# A minibinder against a Nocardia WXG100 protein

The starting design is an 88-residue minibinder that lays two helices along a mostly helical site on a WXG100 family type VII secretion target from Nocardia.

Target sequence: MGKDLDFKGEHAERVAGEVDALSERIQAVLTKISGAETALWGCWGTDKTGQAFANGDNKNGYIASSEGQREVIASYPEFLSGDKGYAPEFRAAAKLLNATEQGNKAEIERPGRARR

Starting design: PEDEDPAEEILEEVEEGADILIKLIKILKKHADKKTAKKIIKKIKKTLKFLANLAAAAAAKRGDDDDDDAEEALEKLRKAFKKLNKLI

The two are predicted to dock like this:
């Protein structure tokens, strides 16, 4: 088995796959949270305590936080698994690193053959 | 049928989200260069803060002074923040 270089390449592909799987799980979490949050909308009530939670002092409460962070969470599939996301970049870097290390390994593993 | 309690459903999903983010942080610690990791760390931090706010909202709905489910979710989020901070 071409262990060190092949192991790095196989491990890198496995890690990229794990990132893709986490991207899908995050999308599922967002969908379920959005559904449950819709059912909870307004649950804080109309009294001062509930309104302070929802709106804060100046539109800095739960509503503003929820809306901004939903966009962040919704960006995870593209950020992790999109065409220029972490998983494809990791796969490309691992492929390039594996090819570079194959060349370096050939030079290093044959030191007694450097007579040319 | 039992998903008629949106606050409990939210707490369950906060725990799942925290688990996902802990696993992603471990991947970044082992396999990402520092530059790539910094980009993702900022996004993870924002997500963890949102999940903490969401858990607090669910706890407030349910009477938060002895809500064990909310405390479990928040503790898992604190663990995720601690691991994230070790990545700088």
């Amino acid at each position: 088995m071409g262990k060190d270089l092949d192991f790095k390449g196989e491990h890198a592909e496995r890690v990229a796959g794990e990132v893709d799987a986490l991207s899908e799980r995050i999308q599922a979490v967002l969908t379920k949270i959005s559904g449950a949050e819709t059912a909870l909308w307004g649950c804080w009530g109309t009294d001062k305590t509930g309104q302070a939670f929802a709106n804060g002092d100046n539109k800095n409460g739960y509503i503003a936080s929820s809306e901004g962070q939903r966009e962040v969470i919704a960006s995870y599939p593209e950020f992790l698994s999109g065409d220029k996301g972490y998983a494809p970049e990791f796969r490309a870097a691992a492929k390039l690193l594996n090819a570079t290390e194959q060349g370096n390994k050939a030079e290093i593993e044959r030191p007694g053959r450097a007579r040319r | 049928p039992e998903d008629e309690d949106p606050a409990e459903e939210i707490l369950e999903e906060v725990e799942e989200g925290a688990d996902i983010l802990i696993k992603l942080i471990k991947i970044l610690k082992k396999h990402a260069d520092k530059k790539t990791a910094k980009k993702i760390i900022k996004k993870i931090k924002k997500t963890l803060k949102f999940l903490a706010n969401l858990a607090a909202a669910a706890a407030a709905k349910r009477g938060d002074d002895d809500d064990d489910d909310a405390e479990e979710a928040l503790e898992k989020l604190r663990k995720a923040f601690k691991k994230l901070n070790k990545l700088i």

On binder helix 1, Ile20 and Leu24 meet target Leu22, and Glu16 forms a salt bridge with target Arg25. Helix 2 runs from target Tyr86 past Tyr76 to Phe53. All structures and binding outcomes here are computed, not measured. Each step changes the parent sequence, meaning the best binder so far.

## The helix junction and the face of helix 2

With H31Y and K39I, the binder is expected to bind less tightly. Binder His31, at the end of helix 1, hydrogen-bonds to target His11, while Lys39 on helix 2 grazes target Phe79. The variant cannot be placed reliably, so contacts do not explain the loss.

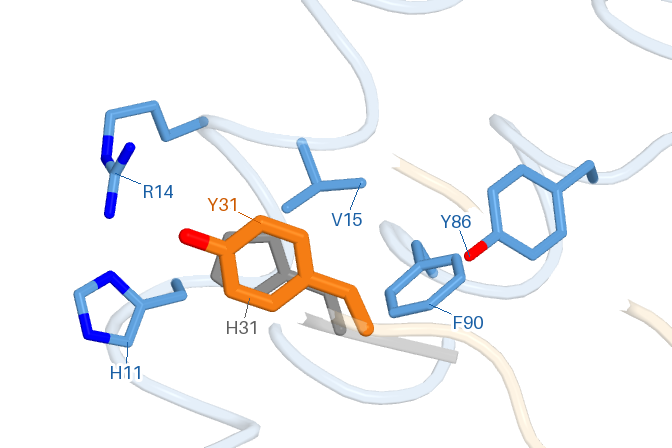
H31Y near target His11, Val15 and Phe90, with the old side chain gray, the new one orange and target residues blue. Dashes in these pictures mark polar contacts in a single prediction; the text follows the consensus of the predictions, so the two can differ.

For predicted binding, T47K with L54Q is strongly detrimental. In the parent's helix 2, Thr47 hydrogen-bonds to target Tyr76 and Leu54 rests against target Ile33 and Tyr62. No dependable pose emerges, but long polar side chains probably suit these nonpolar surroundings poorly.

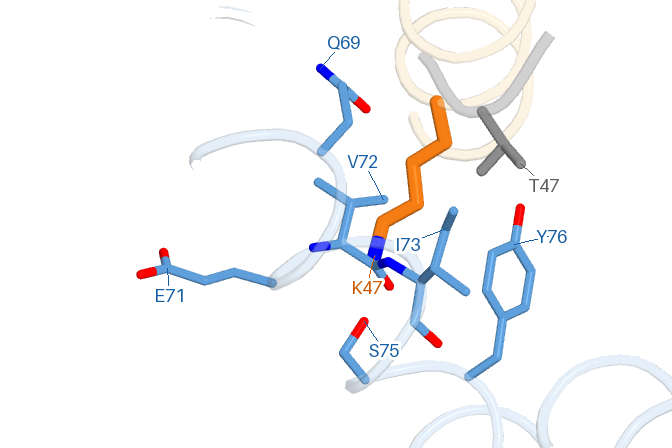
T47K overlaid on the parent's pose, near target Val72, Ile73 and Tyr76.

The modelled grip of the K43L and A60I variant is tighter than before, and it becomes the parent sequence. Binder Leu43 gives up lysine's hydrogen bond to target Ser75 but lies against Val72, Tyr76 and Phe79 without bringing a charge. Farther along helix 2, Ile60 reaches target Cys43 and Phe53, where alanine had no lasting contact. Either change could contribute.

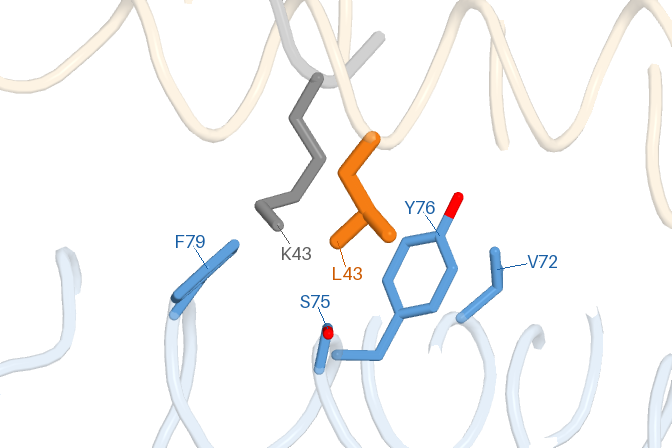
K43L beside target Val72, Ser75, Tyr76 and Phe79.

Predicted affinity after L21D and F50W stands far below that of the parent sequence. Leu21 on binder helix 1 touches target Ile26 and Tyr76, and Phe50 on helix 2 lies between target Ile33 and Gln69. The variant's placement is uncertain. Burying aspartate's charge is a plausible cost, though this step does not isolate it.

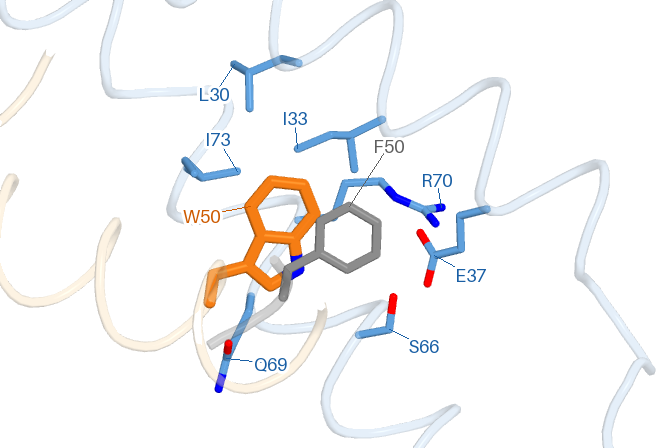
F50W among target Leu30, Ile33, Ser66 and Gln69.

If the binder acquires H31Y and A57L, the complex is predicted to be more stable, and both are carried forward. Binder Tyr31 keeps histidine's contact with target Val15, hydrogen-bonds to His11 and reaches Phe90. Binder Leu57 extends beyond alanine's partners, target Phe53 and Tyr62, to Leu40, Cys43 and Trp44, apparently filling a hydrophobic hollow. H31Y has now appeared in both a loss and a gain, so its own effect is unclear.

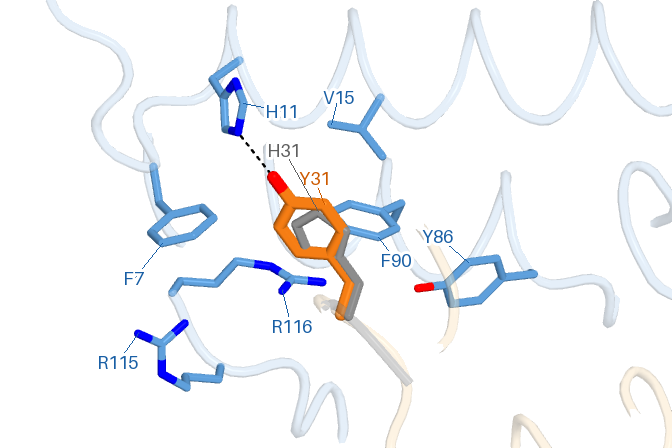
H31Y beside target Phe7, His11, Val15 and Phe90.

Computed binding after L43F is tentatively reduced. Like leucine, binder Phe43 meets target Val72, Tyr76 and Phe79, but it loses Ser75, and binder Leu21 parts from target Tyr76. The larger ring may disturb neighbouring packing.

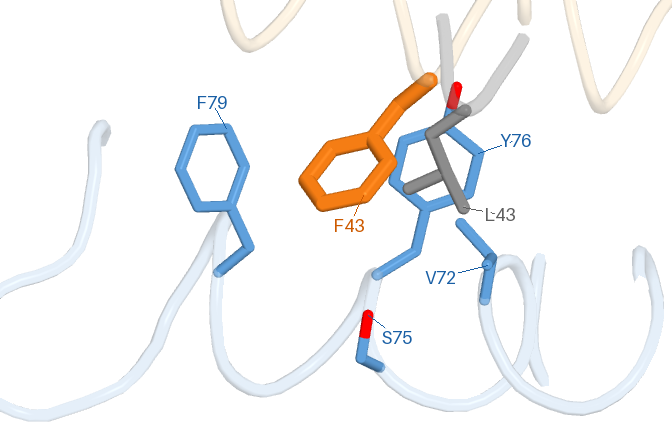
L43F beside target Val72, Ser75, Tyr76 and Phe79.

With L51F and L57H on helix 2, weaker binding is expected. Binder Phe51 settles against target Ile26, Leu30 and Ile33, where leucine made only glancing contact. Binder His57, however, retains only target Phe53, and withdrawal from that hydrophobic hollow may outweigh the added packing.

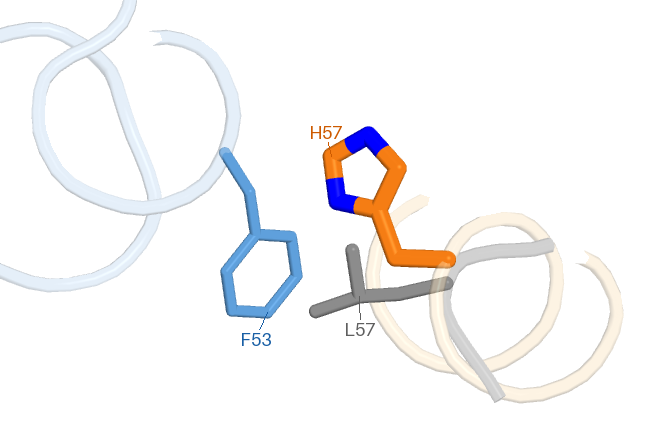
L57H beside target Phe53, with the parent overlaid on the variant's pose.

As far as modelled binding goes, A32M is neutral, and it is not kept. In the loop between the binder's helices, Met32 still touches target Tyr86 but lacks alanine's backbone hydrogen bond to it. The longer side chain finds no new partner.

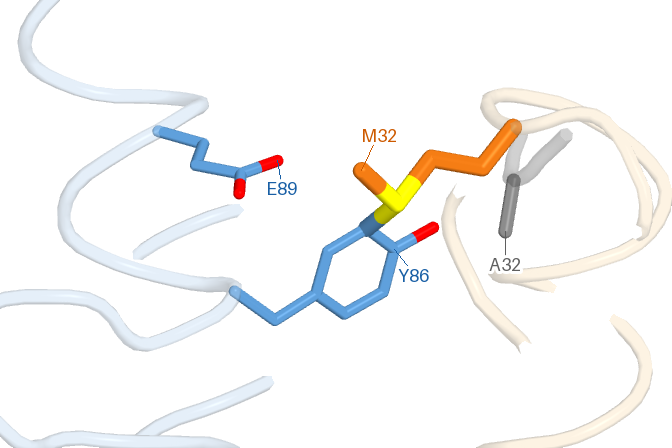
A32M near target Tyr86 and Glu89.

The P6A and N53W variant has a tighter predicted grip and becomes the parent sequence. Early in helix 1, Ala6 touches target Leu40, where proline touched Ala39. On helix 2, Asn53 met only target Phe53, whereas tryptophan also covers Gly61, Tyr62 and Ser65. That wider coverage may help, but the changes are not tested apart.

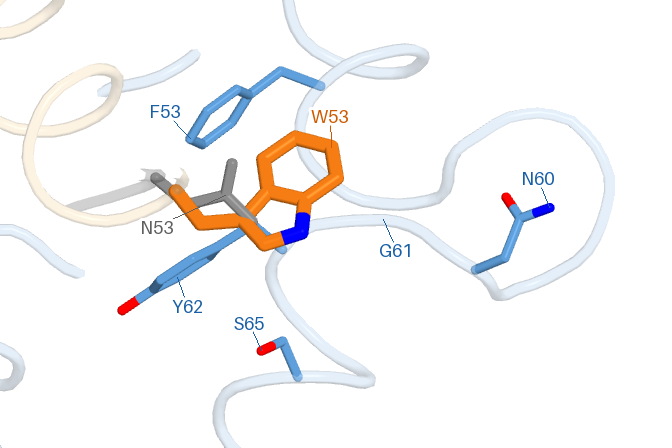
N53W beside target Phe53, Gly61, Tyr62 and Ser65.

## The central packing of both helices

Computed affinity after G17A and F50W is about level with that of the parent sequence, which stays. Like glycine, Ala17 on helix 1 only brushes the target. Binder Trp50 keeps most of phenylalanine's partners, exchanging target Glu37 for Ser34. This tolerance points toward L21D as the cause of the earlier large loss.

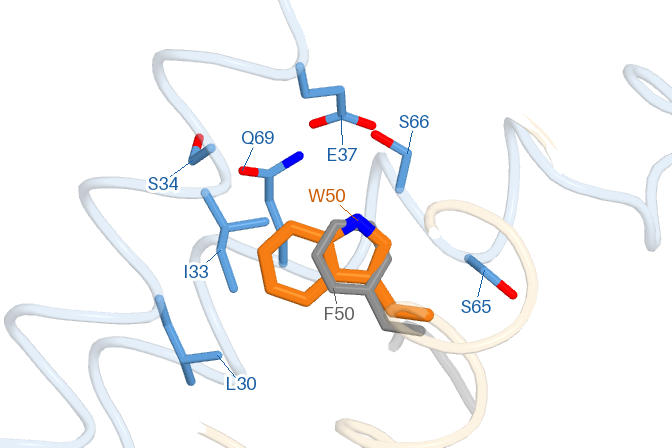
F50W among target Leu30, Ile33, Ser34 and Gln69.

With A7G and L24H in helix 1, the complex is predicted to be much less stable. Binder Ala7 hardly reaches target Leu40, while Leu24 nestles between target Leu22 and Leu80. The variant has no trustworthy pose. Glycine may loosen the helix, and histidine may be too polar between leucines.

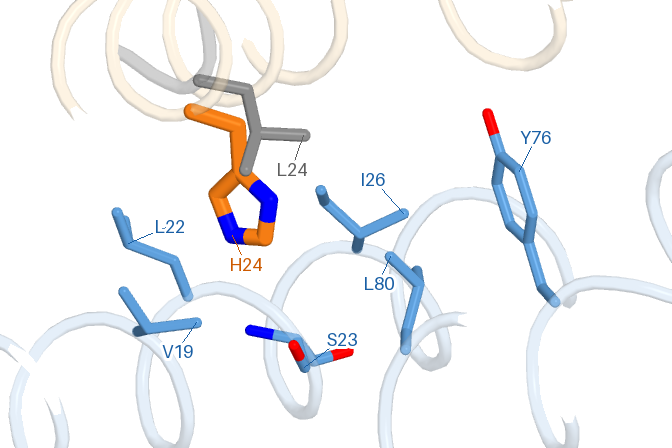
L24H among target Leu22, Ile26, Tyr76 and Leu80.

Predicted binding after the reversion L43K appears reduced. Binder Lys43 regains its hydrogen bond to target Ser75 but stops packing against Val72 and Tyr76. This single change supports leucine's value, suggesting that nonpolar contact is worth more here than the polar bond.

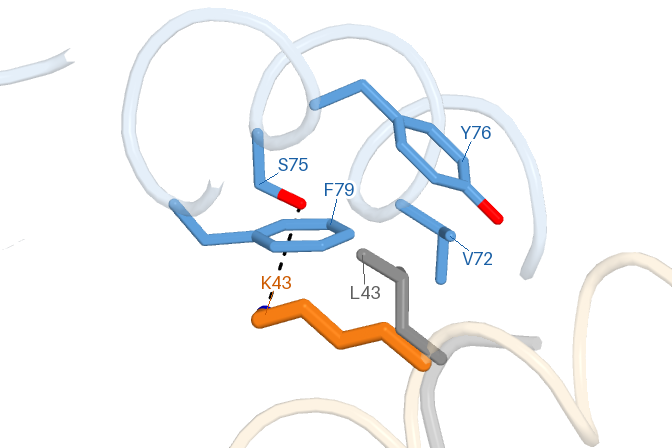
L43K beside target Val72, Ser75, Tyr76 and Phe79.

With T47V, the binder is expected to bind far less tightly. Binder Thr47 touches target Leu30 and hydrogen-bonds to Tyr76, whereas valine meets only Val72. Because valine is similar in size, the missing hydroxyl is the likely cause.

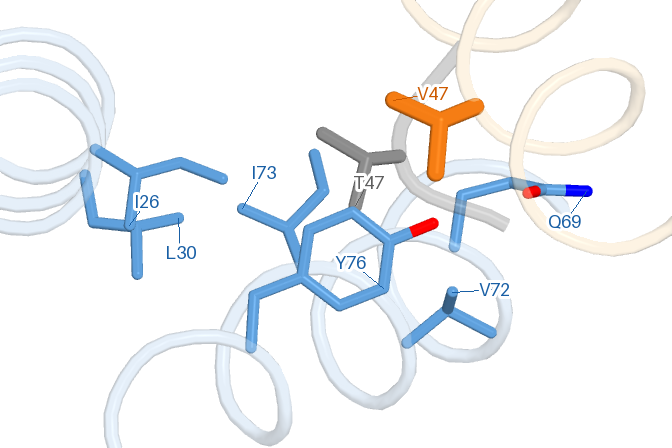
T47V near target Leu30, Val72 and Tyr76.

## The flank of helix 1 and the far end of helix 2

For computed binding, E13T with K39R is detrimental. Thr13 on binder helix 1 adds contact with target Val29 but forfeits glutamate's salt bridge to Lys32. Binder Arg39 loses lysine's contact with target Phe79. Either loss could matter.

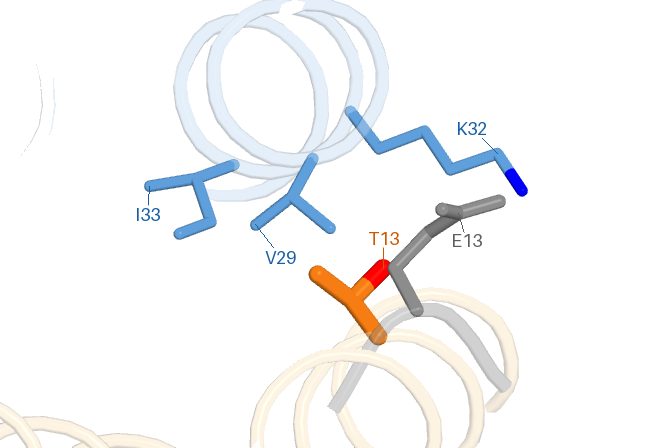
E13T beside target Val29, Lys32 and Ile33.

The modelled grip of the E16R and I60V variant is about the same as before, and neither change is kept. Binder Arg16 stays against target Val29 without glutamate's salt bridge to Arg25, and binder Val60 falls short of target Cys43, Trp44 and Phe53. These interactions seem dispensable here.

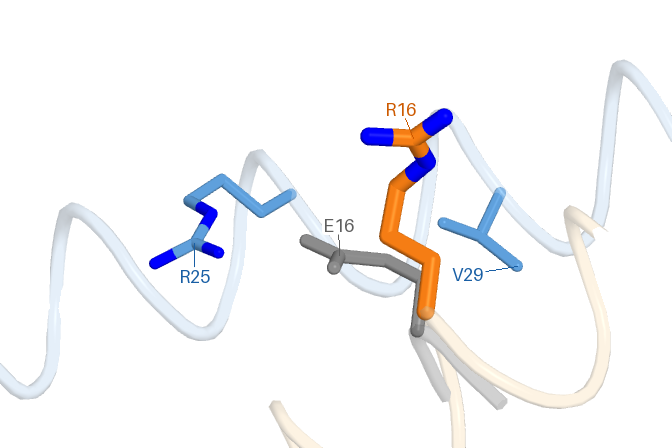
E16R beside target Arg25 and Val29.

Predicted affinity after G17A alone is roughly level with that of the parent sequence, so glycine stays. Either binder residue only skims target Ile26 and Val29, and the methyl group appears to add little.

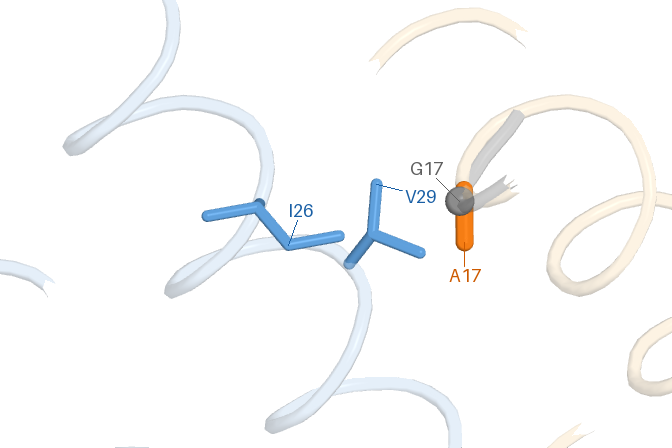
G17A near target Ile26 and Val29.

If the binder acquires W53Q, the complex is expected to be more stable, and the change is kept. Binder Gln53 retains tryptophan's contacts with target Phe53 and Tyr62, releases Gly61 and hydrogen-bonds to Ser65. Binder Lys49 also gains a hydrogen bond to the backbone of target Asn60. Glutamine may suit this partly polar edge by combining an amide with more reach than asparagine.

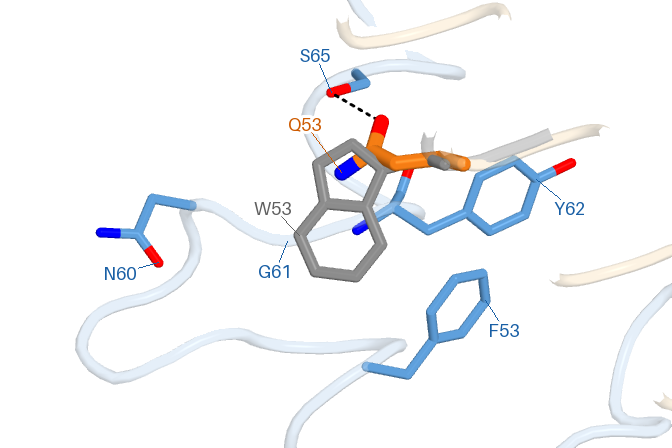
W53Q beside target Phe53, Asn60, Tyr62 and Ser65.

## The whole interface

The best design carries P6A, H31Y, K43L, N53Q, A57L and A60I, and is predicted to bind far better than the start, with a confidently modelled interface.

Final design: PEDEDAAEEILEEVEEGADILIKLIKILKKYADKKTAKKIIKLIKKTLKFLAQLAALAAIKRGDDDDDDAEEALEKLRKAFKKLNKLI

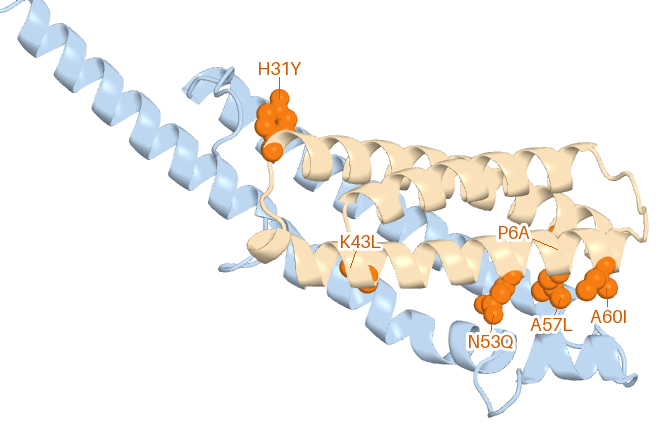
The final complex, with the target pale blue, the binder pale orange and side chains that differ from the start as orange spheres.

The predictions favor a hydrophobic binder face with well-placed polar groups. Single changes give the clearest support to Thr47, whose hydroxyl meets target Tyr76; to Leu43, against target Val72, Tyr76 and Phe79; and to Gln53, hydrogen-bonded to target Ser65. Paired changes suggest leucines at binder positions 21, 24 and 57 and Glu13 opposite target Lys32, with aromatic rings accommodated at 31 and 50.

The predictions disfavor removing the hydroxyl at binder position 47 or placing lysine or phenylalanine at 43. Less directly, they argue against charged or polar side chains at 21, 24, 54 and 57.